Student: How does a binder grip a surface that mixes greasy side chains with charged ones? The target is toxin YhaV from Azospirillaceae, and this largely helical site puts aromatic and aliphatic residues among aspartates, glutamate, lysine and arginine.

The target sequence: MPNSPFDTRNGWRLFTHLTFKTVYDGLVADVDHLAAKNPTDYTSHPKAKLLARINTLILEEIPADPNHKDYRQSTKLGDQYKNWFRVKFLKNRFRLFFRFDSTSKIIIYCWVNDENSLRKEGAKSDPYMVFSKMLKSGNPPGKWDDLVRQVVGSD

The starting minibinder, 91 residues long: ERRSLLSTILEKGSPEVRRVFLDVARRFVEATSSDISLKERKEILREILREAAAENPDDPDIRKLLATIARRAEQGQFLEFRFVKDYLEAQ

This is the structural model for those sequences.
Amino acid sequence: MPNSPFDTRNGWRLFTHLTFKTVYDGLVADVDHLAAKNPTDYTSHPKAKLLARINTLILEEIPADPNHKDYRQSTKLGDQYKNWFRVKFLKNRFRLFFRFDSTSKIIIYCWVNDENSLRKEGAKSDPYMVFSKMLKSGNPPGKWDDLVRQVVGSD
Amino acid sequence: ERRSLLSTILEKGSPEVRRVFLDVARRFVEATSSDISLKERKEILREILREAAAENPDDPDIRKLLATIARRAEQGQFLEFRFVKDYLEAQ
């Protein structure tokens, strides 16, 4: 039985890989904690702003046009990973990495950095360095067919 | 520690809190489609929460649950409601 998408937007079936879901769920838990301590002021916290922006990106902006030219990167992940897409957001400090396939109409969100891995060219914590290392380790897998198998499953 | 709201409610919620959560989630999934914008989803969920509060006026644990759901919706957090449908269908 194939897994269900978490949503369908503009005909795109939306999925997350575990590498995205781990970061996402941690961020949700952190924001829940902040809101419990400060119900009226937590929205000014960087983590709450990050979560709100991620939700808008994954549910609305990316599915509106995942092939948008601004989402294309070149060789920052390495020459073998040119087909990976990413959105830059929150004053160019954050990256959300994803893949899609127009034939199957599937989008898979695979990773987003947090405040511990902000964009800093040359740093080991830089999002492109971190995600490139993840891809080289095979988690998430770099090839579309392997991604689909892990996330969507097969009939 | 870093557990979904669904997991927490199913493991630690009272029977009444669990019932209300599952009912809100079911009504939300049934009332929404892929064509409904994030803004419209927030509006639909607000109405469902208002109705649930009216149905359960004097339970402080249910009030806390509904407030948590409302706050998450304002952050655009709707992912767990889809998984409630899958959970219920797997029963």

Tutor: It has to cover nonpolar surface without stranding polar groups. All structures and binding effects here are computed, and none has been tested experimentally. Mutations are always in the binder, and the residues they touch are the target's.

Student: Arg71 forms a salt bridge with target Asp32 and lies against Ala35 and Tyr42. Is predicted binding lower or higher after R71F?

Tutor: Lower, with no reliable pose. A rigid ring that cannot hydrogen bond may suit this partly polar spot poorly. The starting design remains the current lead.

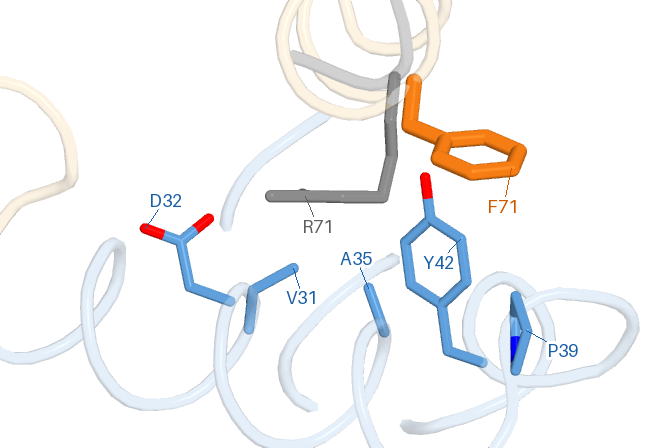
R71F near Asp32, Ala35 and Tyr42, with the old side chain gray, the new one orange and target residues blue. Dashes in these pictures mark polar contacts in a single prediction; the text counts only contacts that most of the models share.

Student: Ser34 touches target Thr8, while Leu38 rests on Glu60 and hydrogen bonds to it through backbone. Evaluate S34N+L38I.

Tutor: No discernible effect on predicted affinity. Both keep those contacts, and Ile38 adds Leu59. The swaps are probably too conservative to matter, and neither is kept.

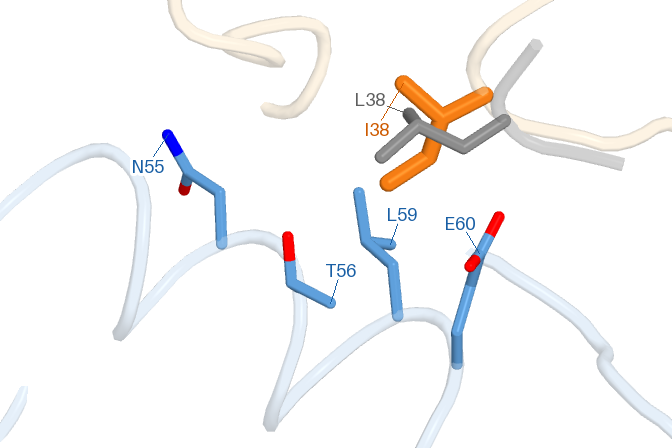
L38I beside target Leu59 and Glu60.

Student: Arg2 touches target Ala29 and pairs with Asp30. Does R2L leave affinity intact?

Tutor: Yes, predicted affinity is about the same, though the pose is uncertain. That salt bridge may contribute little. The current lead stands.

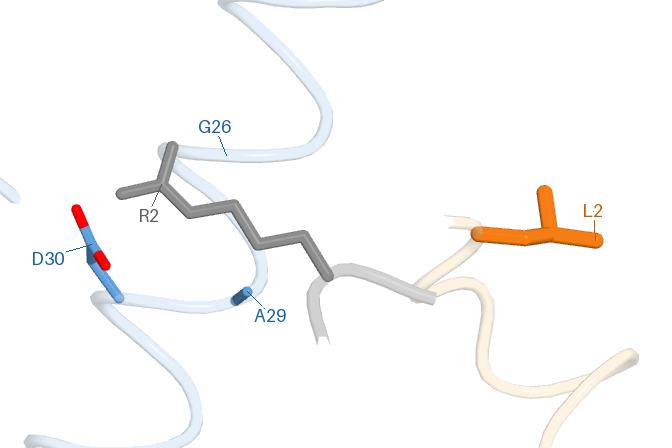
R2L overlaid on the earlier pose, near target Ala29 and Asp30.

Student: Gln77 lies against target Tyr24 and hydrogen bonds to it. Does Q77T lower or raise binding?

Tutor: It raises predicted binding. Thr77 contacts Val28 and hydrogen bonds to Asn55, so its methyl and hydroxyl plausibly each find a suitable partner. This becomes the current lead.

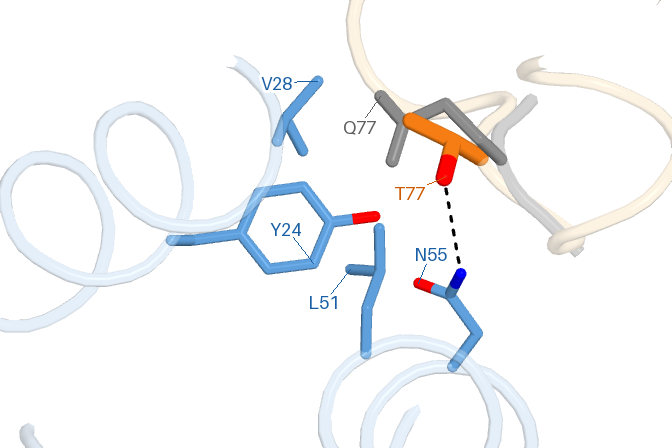
Q77T among target Tyr24, Val28 and Asn55.

Student: In this background, Arg71 pairs with Asp32 and touches Ala35. What is the effect of R71F here?

Tutor: Predicted affinity decreases. Phe71 reaches Ala35 and Tyr42, but that packing apparently cannot replace a polar interaction. Arg71 stays.

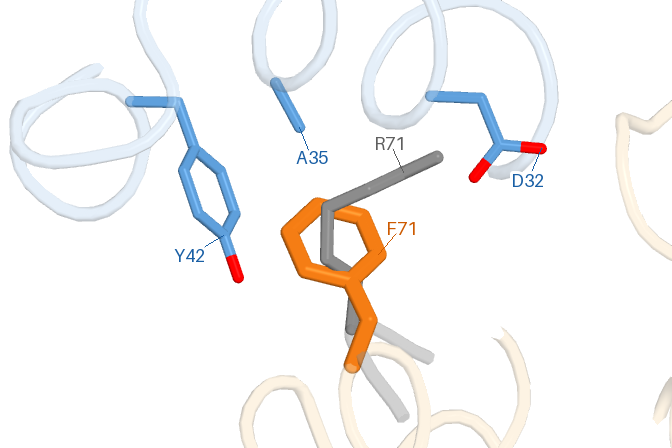
R71F with target Asp32, Ala35 and Tyr42.

Student: Arg41 pairs with target Asp7, close to the like-charged Arg9, and Leu79 sits on Phe6 and Tyr24. Does affinity survive R41Y+L79R?

Tutor: No, predicted affinity drops sharply, and no dependable pose emerges. Losing a salt bridge or pushing a charge into an aromatic patch could each be responsible. Both are discarded.

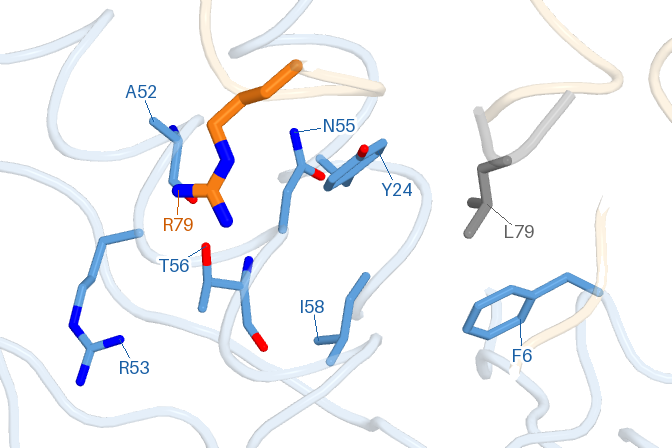
L79R overlaid on the earlier pose, near target Phe6, Tyr24 and Ile58.

Student: Arg71 still meets Asp32 and Ala35, and Thr77 meets Val28 and Asn55. Is binding lower or higher with R71F+T77M?

Tutor: Much lower in the prediction, with the placement unresolved. Phe71 is already unfavorable alone, and methionine may add to the damage by removing the hydroxyl. The current lead holds.

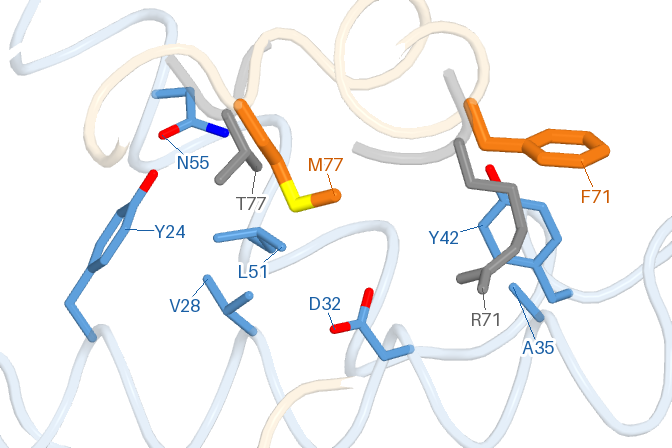
R71F+T77M around target Val28, Asp32, Tyr42 and Asn55.

Student: Ile36 makes a backbone hydrogen bond with target Arg9. Evaluate I36E.

Tutor: Predicted affinity falls steeply, with no trustworthy pose, so it is dropped. A backbone contact doesn't explain that, though repulsion from the target's Asp7 or Glu60 is conceivable.

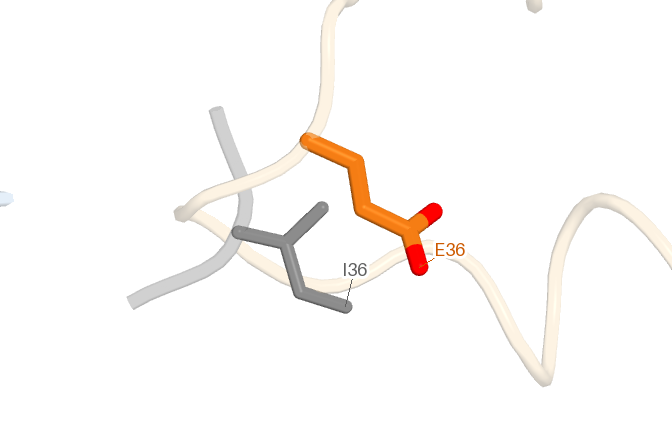
I36E overlaid on the earlier pose, with no target residue near enough to draw.

Student: Gln75 has a backbone hydrogen bond with Asn55, and Thr77 touches Asn55 and Val28. Does Q75E+T77E preserve affinity?

Tutor: No, predicted affinity drops greatly and the binder has no clear placement. Burying carboxylates near nonpolar side chains is probably costly, although the blame can't be divided. Neither is kept.

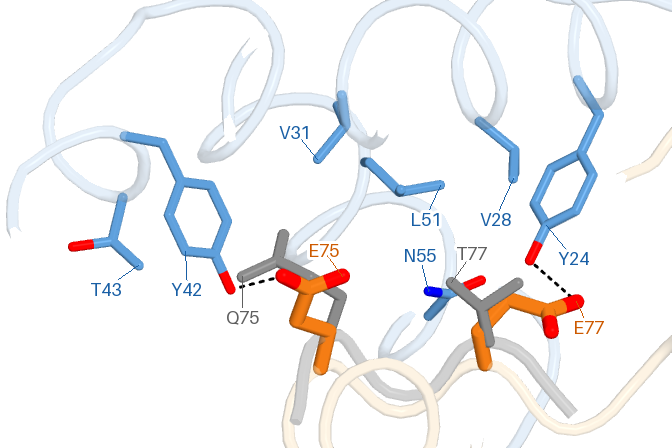
Q75E+T77E near target Val28, Tyr42, Leu51 and Asn55.

Student: Ser37 only grazes target Glu60. Is binding weaker or stronger after S37H?

Tutor: Far weaker, by prediction, without a credible pose. So faint a contact doesn't account for it; perhaps the binder's loop needs a small residue here. Ser37 stays.

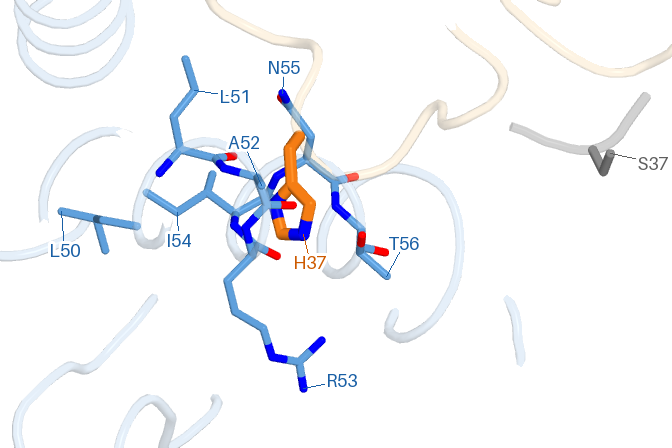
S37H overlaid on the earlier pose, with target residues Leu50 through Thr56.

Student: Gln75 still offers just that backbone bond with Asn55. How does Q75L affect affinity?

Tutor: Predicted affinity increases greatly. Leu75 keeps the bond and nestles against Tyr42, Ala48 and Ala52, apparently filling a hydrophobic pocket that glutamine leaves unused. Elsewhere, binder Arg71 gains a backbone hydrogen bond with Tyr42, and binder Arg82 loses one to Phe6. This is now the current lead.

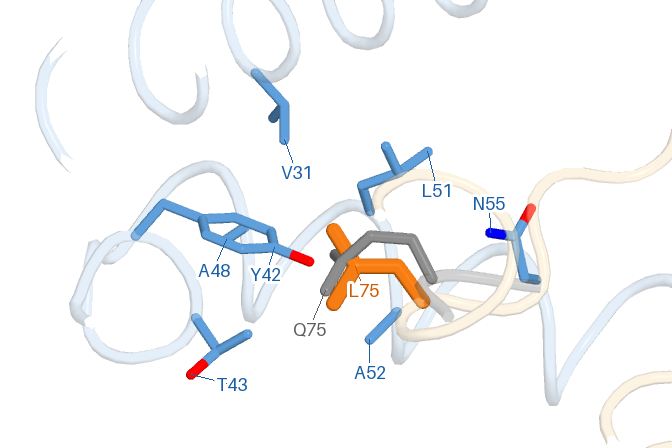
Q75L among target Tyr42, Ala48, Ala52 and Asn55.

Student: Thr77 leans on Val28 and hydrogen bonds to Asn55. Does T77S leave affinity intact?

Tutor: No, predicted affinity drops sharply. Ser77 retains the hydrogen bond but loses Val28, which suggests that threonine's methyl matters and a hydroxyl alone is insufficient. Thr77 stays.

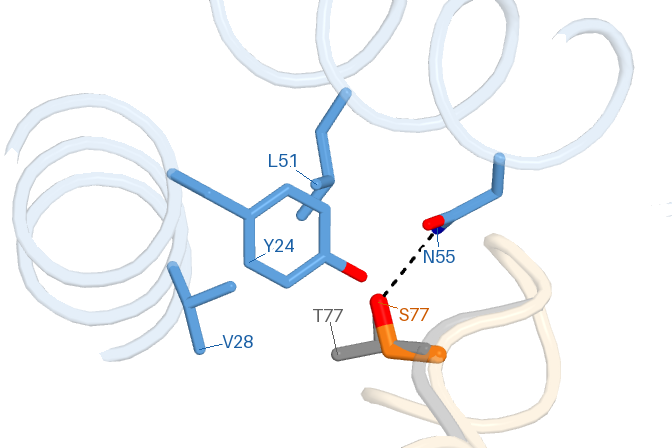
T77S near target Val28 and Asn55.

Student: Ser37 brushes Arg9 and Glu60, while Leu75 contacts Tyr42, Ala48, Ala52 and Asn55. Lower or higher binding after S37Y+L75Y?

Tutor: Much lower predicted binding, and no settled pose. Tyrosine may overfill the pocket, but a ring at position 37 already does poorly alone, so the cause is ambiguous. Both are discarded.

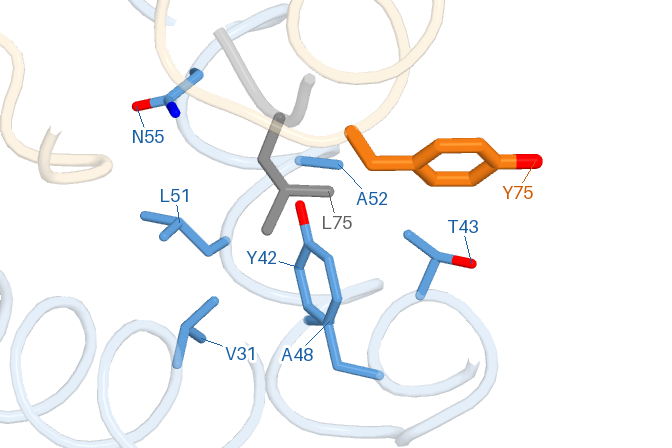
L75Y among target Tyr42, Ala48 and Ala52.

Student: Glu1 has no lasting target contact. Arg71 now lies on Ala35 and Tyr42, with a backbone hydrogen bond to the latter. Evaluate E1Q+R71N.

Tutor: Predicted affinity increases, making this the current lead. Asn71 keeps those contacts, and Gln1 still finds no steady partner. Binder Leu5 gains Asp32, binder Asp35 gains Arg9 and the Asn10 backbone, and binder Arg82 leaves Phe6. Neither mutation can be credited alone, but position 71 seems not to need a charge.

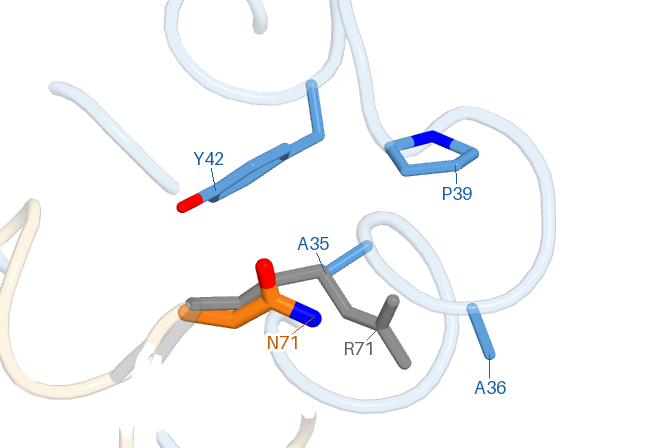
R71N beside target Ala35 and Tyr42.

Student: Ile36 has its backbone bond with Arg9, and Arg72 forms a salt bridge with Asp32. Is affinity maintained with I36R+R72Y?

Tutor: Predicted affinity actually increases, by a large margin, and both are carried forward. Arg36 keeps the backbone bond, while Tyr72 both covers Asp32 and hydrogen bonds to it. Binder Leu79 adds Thr16 and Ile58. Binder Asn71 trades its backbone bond for a side-chain bond with Tyr42 and leaves Ala35, and binder Asp35 stops packing against Arg9. The interface may seat better overall, but the two contributions are inseparable.

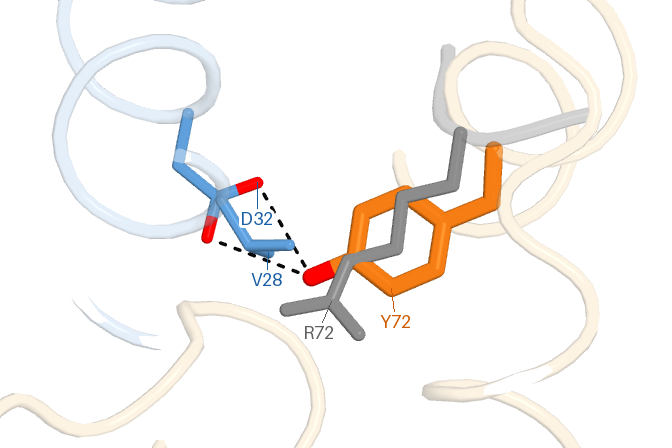
R72Y near target Val28 and Asp32.

Student: Glu80 pairs with target Lys21 but sits near the like-charged Asp25. Does E80L lower or raise binding?

Tutor: It lowers predicted binding. Leu80 reaches Val28, binder Leu38 gains Leu59 and binder Thr77 gains Tyr24, yet the salt bridge seems worth more than this packing. Glu80 stays.

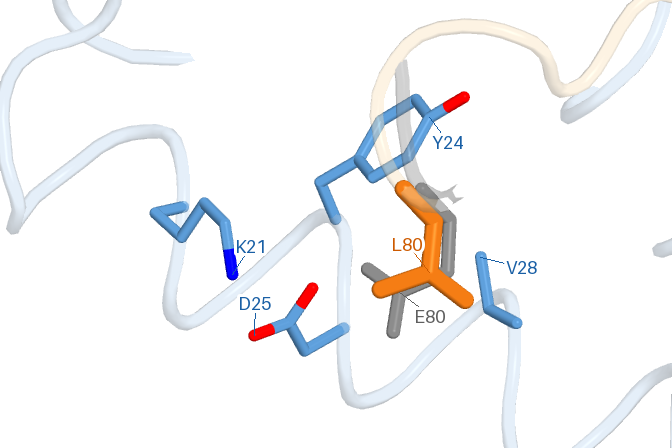
E80L among target Lys21, Asp25 and Val28.

Student: Asn71 touches Tyr42 and hydrogen bonds to it. What is the effect of N71F?

Tutor: Predicted affinity decreases steeply, with no reliable pose. Phenylalanine cannot make that side-chain bond, and its bulk may fit badly. It is not kept.

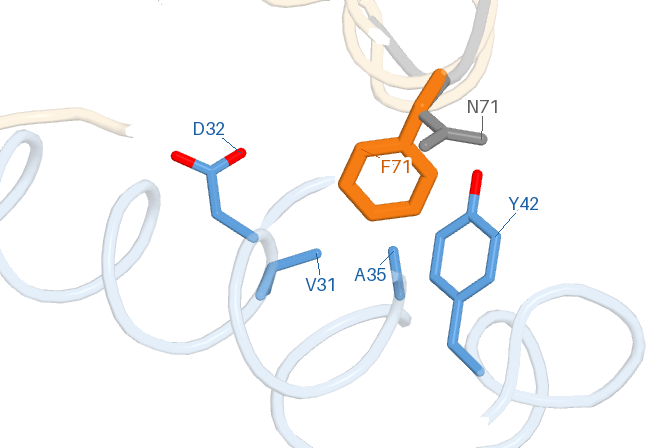
N71F overlaid on the earlier pose, near target Asp32, Ala35 and Tyr42.

Student: Which design comes out best overall?

Tutor: The one carrying E1Q+I36R+R71N+R72Y+Q75L+Q77T. It is predicted to bind far better than the start, with a confidently modeled interface.

Its sequence: QRRSLLSTILEKGSPEVRRVFLDVARRFVEATSSDRSLKERKEILREILREAAAENPDDPDIRKLLATIANYAELGTFLEFRFVKDYLEAQ

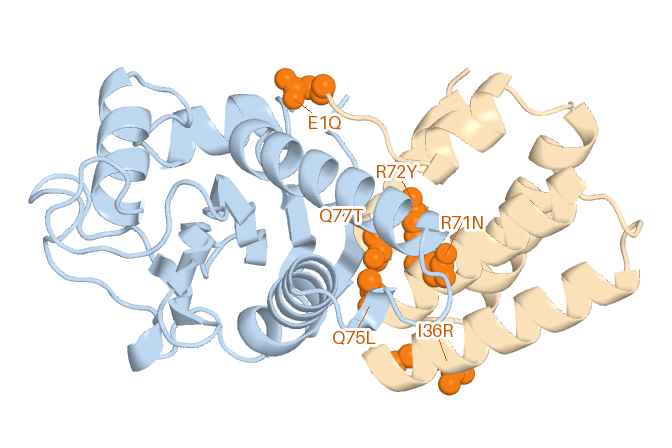
The final complex, with the target pale blue, the binder pale orange and side chains that differ from the start as orange spheres.

Student: So what does this target want from a binder?

Tutor: The predictions favor a nonpolar center with well-matched polar edges. The clearest preferences are leucine at binder position 75, against target Tyr42, Ala48 and Ala52, and threonine at 77, offering a methyl as well as a hydroxyl for Asn55. Binder Leu79 covers target Phe6, Thr16, Tyr24 and Ile58, and binder Arg41 pairs with Asp7, though those two are only changed together.

At the edges, the predictions favor a polar residue at 71 facing Tyr42 and an acid at 80 facing Lys21. Tyr72 against Asp32 is favored in combination with Arg36. They disfavor phenylalanine at 71, serine at 77, glutamate at 36, rings at 37 and, less certainly, new charges at 75, 77 or 79. Extra hydrophobic contact is not expected to help where it costs a useful polar partner.